Scientist: Which surface does this nanobody cover?

Colleague: A mostly helical face of an ACB domain-containing protein from leaf beetles (Chrysomelidae), mixing charged and hydrophobic side chains. The structures and binding changes here are all computed predictions, not observations.

Scientist: The target sequence is: MLFMGVYYQSEQEKKFKTACETARKLSKRTPNNEVIELYSLYKQATVGNINVAKPADEFARKKWEAWHSKRGVTVNKAKEQYVAKVKYLSGVYT

The starting nanobody, numbered sequentially rather than by an antibody scheme, is: QVQLVESGGGLVQAGGSLRLSCAASGSINSYSVMGWYRQAPGKQRELVATIDNDGITKYADSVKGRFTISRDNAKNTVYLQMNSLKPEDTAVYYCRHALITFYGEADYWGQGTQVTVSS

This is the structural model for those sequences.
């Protein structure tokens, strides 16, 4: 039912947007691999599957590899994982 | 927003040395790759060297053993020490600062600094 789906999506979207705002305040002590993990989930959650070829440029390749690592994770699942990871990191790194 | 300020370019004789600097203003609470590109007249811009937050470096083959990239995270500054300079190193050198954040990405370029190596 479209209205039921819209209600669930709206609630999940609120949690995701709140997590994005919390992420802006995450500690600078957060490890690089966790920054990259959150970025990868963010791209999967906001764009979906990566659909561009692997670039030759070293700067672009690192961003590409991070996003590519989440290929196949649904948008909804990526949002759930992002929310959970932000909650975890905000508790561990102050 | 990150702003990049380059310095250290100039004219030098072959065999000489120069040290380029690029200071970045703004937050360092992101994963970043800093580096240098160069563009000679009539040629495409090419990668010279990169360094990431963990200090992992990469160099173009043409500069290996002669150039050293380093960064000072406290000053948000990346350096390129250029030794044993050759006329072929003549180019405009551009600083680049690519960010990966918890919520996106950004890519910044400096305005460029001229390096001229005379024979």
């Amino acid at each position: 039912m479209l209205f039921m789906g819209v209600y669930y999506q709206s609630e999940q979207e609120k949690k995701f947007k709140t997590a994005c705002e919390t992420a802006r305040k995450l500690s600078k002590r957060t490890p690089n691999n966790e920054v990259i993990e959150l970025y990868s989930l963010y791209k999967q959650a906001t764009v979906g599957n990566i659909n561009v070829a692997k670039p030759a440029d070293e700067f672009a390749r690192k961003k590409w590899e991070a996003w590519h690592s989440k290929r196949g994770v649904t948008v909804n699942k990526a949002k759930e994982q992002y929310v959970a990871k932000v909650k975890y990191l905000s508790g561990v790194y102050t | 927003q990150v702003q990049l300020v380059e310095s250290g370019g100039g004219l030098v004789q072959a065999g000489g040395s120069l040290r380029l600097s690029c200071a970045a203003s703004g937050s360092i609470n992101s994963y970043s790759v800093m580096g240098w590109y160069r563009q000679a007249p009539g040629k495409q811009r090419e990668l010279v060297a990169t360094i990431d937050n963990d200090g992992i470096t990469k160099y173009a083959d043409s500069v290996k053993g002669r150039f050293t990239i380093s960064r000072d995270n406290a000053k948000n500054t990346v350096y390129l020490q250029m030794n044993s300079l050759k006329p072929e190193d003549t180019a405009v050198y551009y600083c680049r600062h690519a960010l990966i954040t918890f919520y996106g990405e950004a890519d910044y370029w400096g305005q460029g600094t001229q390096v001229t190596v005379s024979s």

Each step edits the current lead. What does p.Glu105Val do in the binder's CDR3?

Colleague: It is predicted to be very harmful. Glutamate hydrogen-bonds to target Tyr39 and forms a salt bridge with target Lys63. Valine can do neither, and no reliable pose emerges.

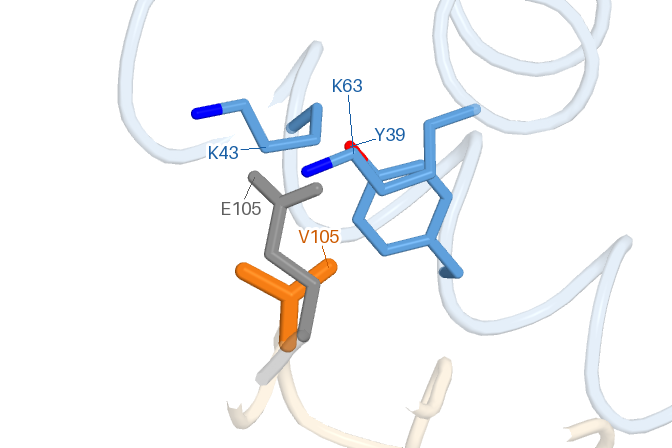
Close-up of p.Glu105Val near target Tyr39, Lys43 and Lys63, with the old side chain gray, the new one orange and target residues blue. These views use one predicted model apiece and draw its polar contacts as dashes; the discussion ignores those that don't recur across predictions.

Scientist: And p.Glu105Ser?

Colleague: That is predicted to be very helpful, and it becomes the current lead. Serine gives up the salt bridge and target Tyr39 but hydrogen-bonds to Lys63. Target Phe59 gains binder Ile100 as a partner while losing binder Tyr37, Thr50 and Arg96. Perhaps a small polar residue lets the loop settle better.

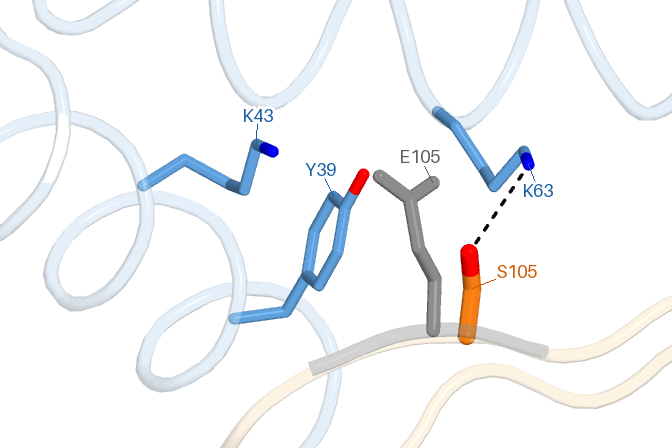
Close-up of p.Glu105Ser near target Tyr39, Lys43 and Lys63.

Scientist: What about p.Asn29Ser + p.Ser30Gly + p.Ala98Gly + p.Tyr103Asp, across CDR1 and CDR3?

Colleague: The set is predicted to be helpful and carries forward. Where tyrosine rested against target Arg24 and Tyr42, aspartate forms a salt bridge with Arg24 and keeps Tyr42. Ser29 and Gly98 loosen their hold on target Lys28 and Phe59, respectively. Charge pairing may contribute, but no edit is isolated.

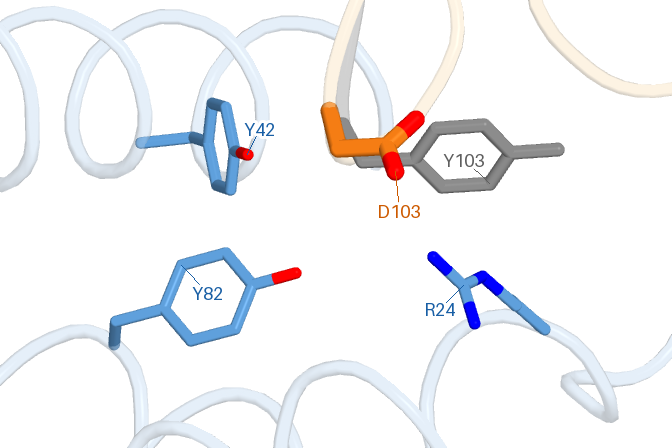
Close-up of p.Tyr103Asp near target Arg24, Tyr42 and Tyr82.

Scientist: Next, p.Tyr31Asn + p.Leu99Val + p.Phe102Leu + p.Asp103Ala?

Colleague: These are predicted to be very harmful, and the pose shifts. In CDR1, Tyr31 lay against target Asn32, Ile36 and Lys62; asparagine keeps only a backbone hydrogen bond with Asn32. In CDR3, Leu102 and Ala103 both lose target Arg24. The smaller side chains probably leave too much uncovered.

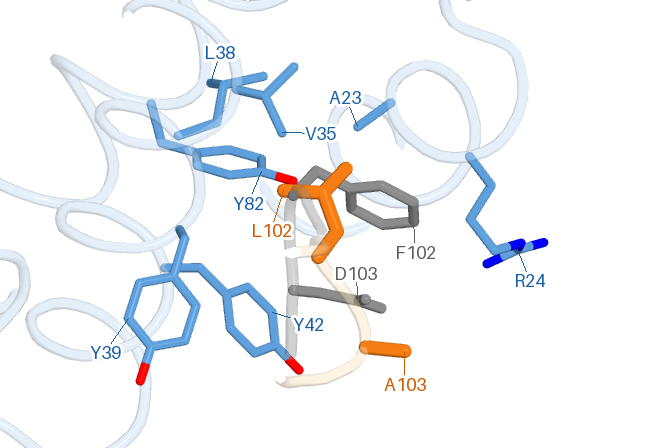
Close-up of p.Phe102Leu + p.Asp103Ala near target Ala23, Arg24, Leu38 and Tyr42.

Scientist: How does p.Asn53Leu + p.Phe102Tyr + p.Asp103Tyr + p.Ala106Tyr fare?

Colleague: It is predicted to be strongly harmful. Leu53 in CDR2 cannot keep asparagine's hydrogen bond to target Asn32, and Tyr103 trades the salt bridge with target Arg24 for a hydrogen bond. Tyr102 reaches target Leu26 and Val35, but may carry its hydroxyl into a greasy site.

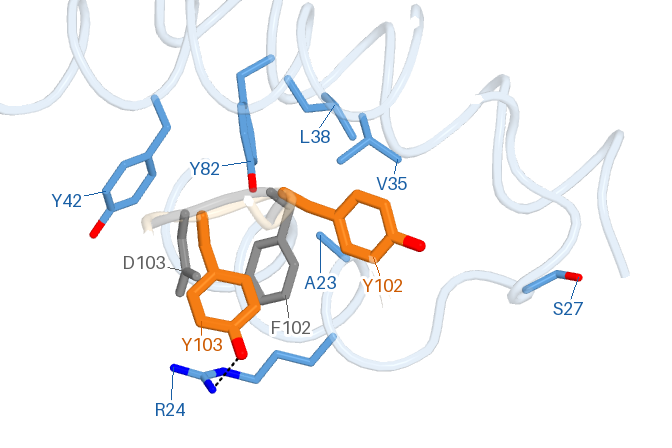
Close-up of p.Phe102Tyr + p.Asp103Tyr near target Ala23, Arg24, Leu38 and Tyr42.

Scientist: And p.Tyr31Gln + p.Arg96Leu + p.Ile100Leu + p.Asp103Asn?

Colleague: Together they are predicted to be very harmful, leaving no trustworthy pose. They remove the charges that pair CDR3's Arg96 with target Asp57 and Asp103 with target Arg24. They also drop the Tyr31 ring and reshape Ile100, which nestles among target Ile36, Tyr39 and Phe59. Any of these could matter.

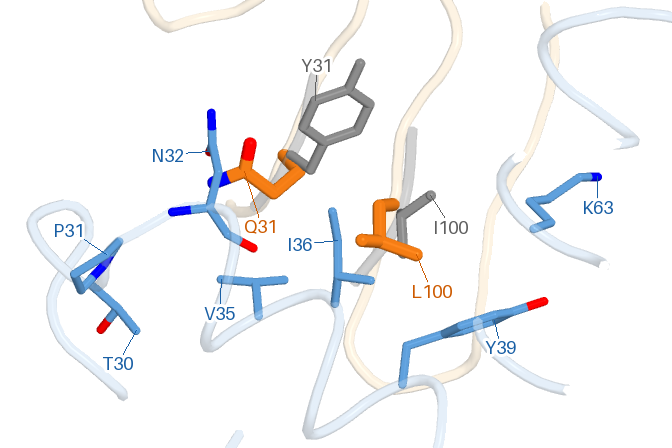
Close-up of p.Tyr31Gln + p.Ile100Leu, laid onto the earlier design's pose, near target Asn32, Ile36 and Tyr39.

Scientist: What of p.Tyr31Leu + p.Gly98Ser + p.Thr101Tyr + p.Ala106Glu?

Colleague: This step is predicted to be severely harmful, with no dependable placement. The three CDR3 positions only grazed the target, and all grow. Crowding there, or losing Tyr31's ring against target Ile36 and Lys62, could be responsible.

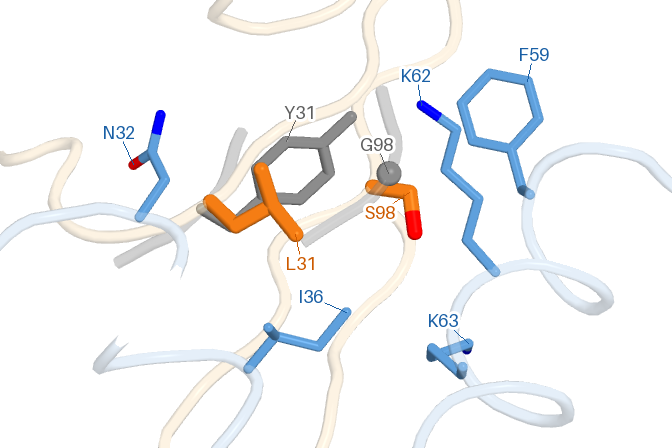
Close-up of p.Tyr31Leu + p.Gly98Ser near target Asn32, Ile36, Phe59 and Lys62.

Scientist: What does p.Ser105Val do alone?

Colleague: It is predicted to be very harmful. Valine touches target Tyr39 and Lys63 but forfeits the hydrogen bond to the lysine. Since valine also fares worse than glutamate, this spot seems to need polarity.

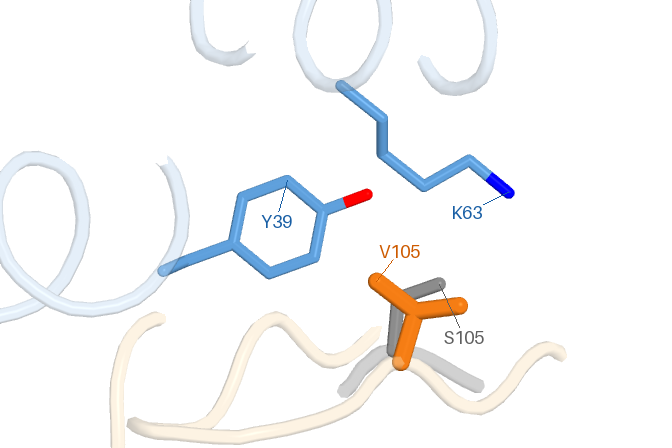
Close-up of p.Ser105Val near target Tyr39 and Lys63.

Scientist: And p.Lys58Arg + p.Gly98Ala + p.Asp103Tyr + p.Ser105Glu?

Colleague: The combination is predicted to be highly harmful. Arg58 in CDR2 preserves the salt bridge with target Glu58, and the other edits restore starting residues. Glu105 pairs with target Lys43 and Lys63, while Tyr103 loses the charge pairing with Arg24. Added salt bridges evidently guarantee nothing.

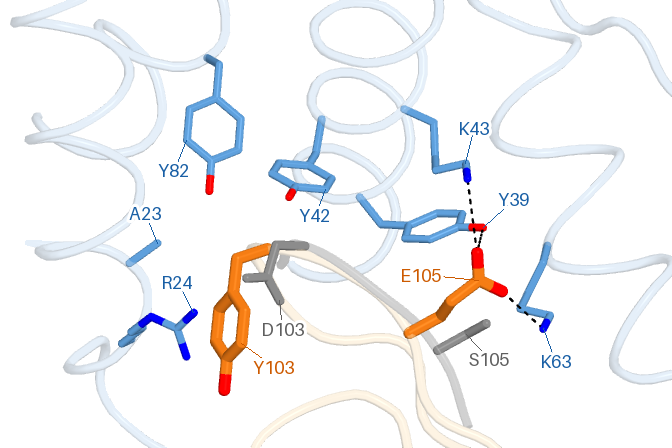
Close-up of p.Ser105Glu + p.Asp103Tyr near target Arg24, Tyr42, Lys43 and Lys63.

Scientist: What about p.Tyr31Asn + p.Val33Ile + p.Ile100Ala + p.Phe102Asn?

Colleague: They are predicted to be very harmful, and the binder's position becomes uncertain. Phe102 sat against target Ala23, Arg24 and Leu38, and both Ile100 and CDR1's Val33 against target Phe59. Shrinking residues 31, 100 and 102 probably strips away too much hydrophobic surface.

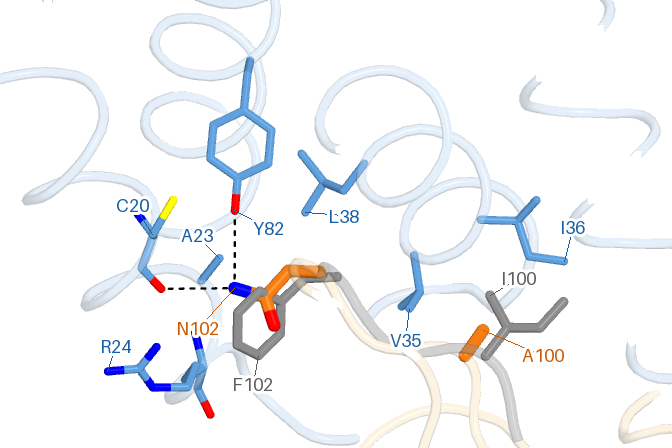
Close-up of p.Phe102Asn + p.Ile100Ala near target Ala23, Arg24, Ile36 and Leu38.

Scientist: And p.Asp107Tyr, late in CDR3?

Colleague: That edit is predicted to be very harmful. Tyrosine keeps the contact with target Phe59 and removes a negative charge near target Asp57, which ought to help. Binder Ile100 slips off target Lys62, but the contacts don't really explain the loss.

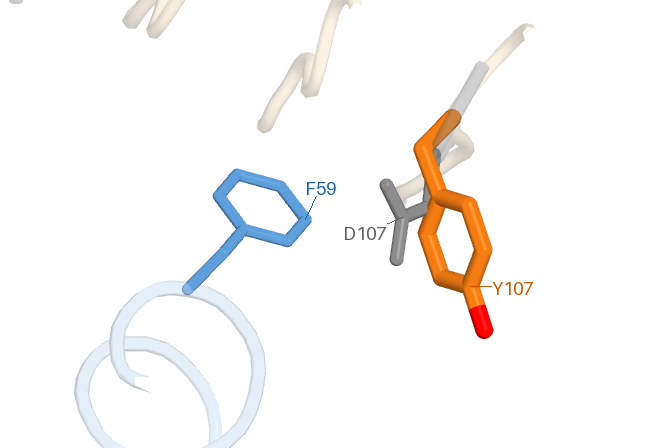
Close-up of p.Asp107Tyr near target Phe59.

Scientist: How about p.Thr101Ser?

Colleague: It is predicted to be harmless, with no real gain, so the current lead stays. Both side chains merely brush target Val35 and Tyr39, suggesting threonine's methyl group does little.

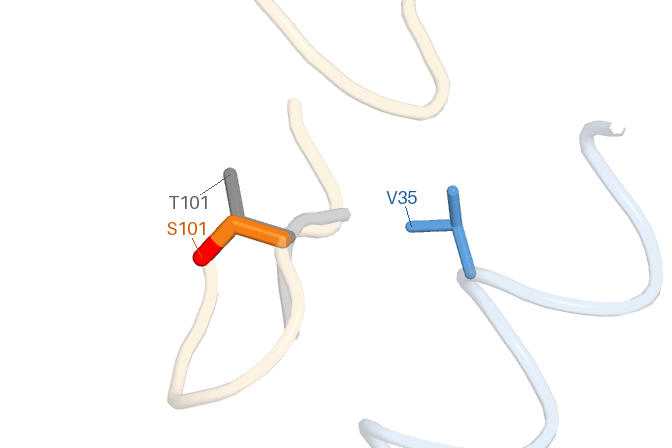
Close-up of p.Thr101Ser near target Val35.

Scientist: Then p.Gly30Ser + p.Asp52Thr + p.Gly98Ala + p.Asp103Phe?

Colleague: This set is predicted to be harmful. Phe103 lies against target Arg24 and Tyr42 but cannot form a salt bridge, a plausible cost. Ala98 regains target Phe59 while binder Asp107 loses it, and residues 30 and 52 stay peripheral.

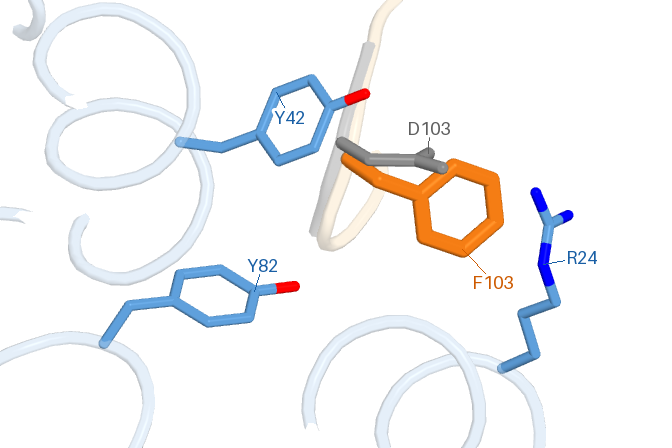
Close-up of p.Asp103Phe near target Arg24, Tyr42 and Tyr82.

Scientist: And p.Gly30Phe + p.Phe102Ile + p.Asp103Ser + p.Ala106Trp?

Colleague: These are predicted to be strongly harmful. Phe30 reaches target Ser27, Lys28 and Val35, but Ile102 and Ser103 both let go of target Arg24. Binder Asp54 also loses its hydrogen bond to target Asn32. The new contacts apparently cannot compensate.

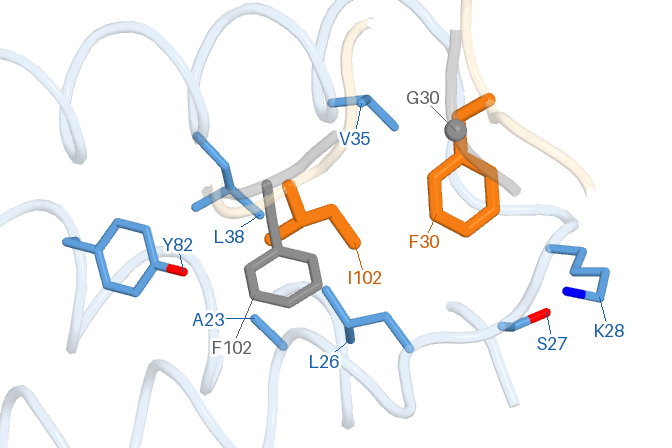
Close-up of p.Phe102Ile + p.Gly30Phe near target Ala23, Lys28, Val35 and Leu38.

Scientist: What of p.Ile28Val + p.Asp52Thr + p.Leu99Ile, one in each CDR?

Colleague: The trio is predicted to be helpful and becomes the current lead. Val28 and Thr52 lose faint contacts with target Lys28 and Asn32, respectively, and residue 99 still only skims target Phe59. The contacts don't account for the gain.

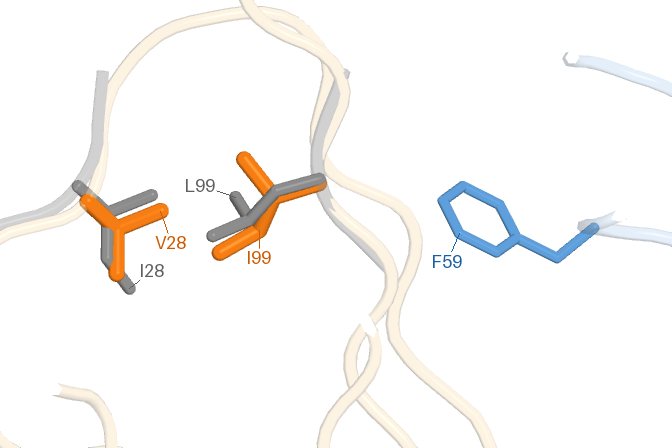
Close-up of p.Leu99Ile + p.Ile28Val with target Phe59.

Scientist: And p.Ile100Tyr?

Colleague: It is predicted to be very harmful. Tyrosine reaches target Ile36 and hydrogen-bonds to the backbone of target Phe59, but abandons target Tyr39, and binder Asp107 loses Phe59. The ring may be too bulky for the space isoleucine fills.

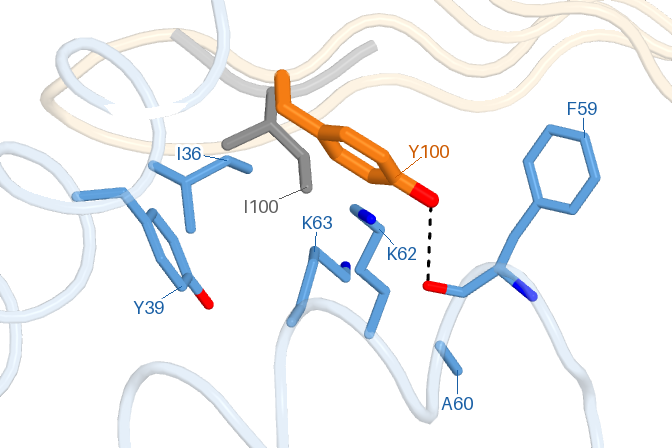
Close-up of p.Ile100Tyr near target Ile36, Tyr39, Phe59 and Lys63.

Scientist: Which design is best overall?

Colleague: The current lead, predicted to bind far better than the start. It carries p.Ile28Val + p.Asn29Ser + p.Ser30Gly + p.Asp52Thr + p.Ala98Gly + p.Leu99Ile + p.Tyr103Asp + p.Glu105Ser.

Its sequence is: QVQLVESGGGLVQAGGSLRLSCAASGSVSGYSVMGWYRQAPGKQRELVATITNDGITKYADSVKGRFTISRDNAKNTVYLQMNSLKPEDTAVYYCRHGIITFDGSADYWGQGTQVTVSS

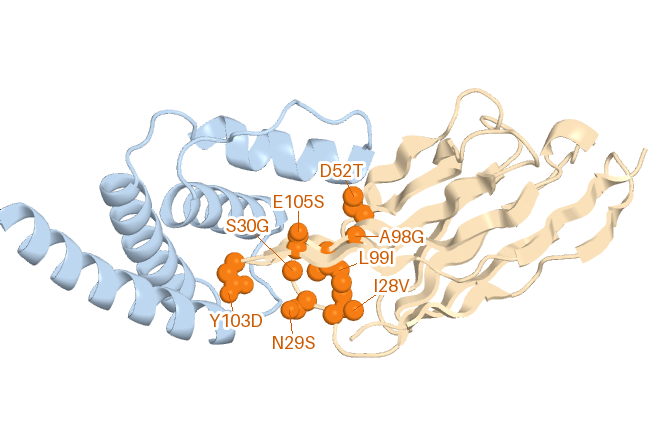
The final complex, with the target pale blue, the binder pale orange and side chains that differ from the start as orange spheres.

Scientist: So what does this target want from a binder?

Colleague: The predictions favor a small polar residue at binder position 105 for target Lys63, isoleucine at 100 against target Tyr39 and Phe59, and aspartate at 107. On evidence from combined edits only, they also favor Tyr31 over target Ile36 and Lys62, Phe102 against target Ala23 and Leu38, and Asp103 opposite target Arg24.

The modelled interface further keeps binder Asn53 and Asp54 hydrogen-bonded to target Asn32, and binder Lys58 and Arg96 paired with target Glu58 and Asp57. The predictions argue against valine at 105, tyrosine at 100 or 107, and shrinking the hydrophobic anchors together.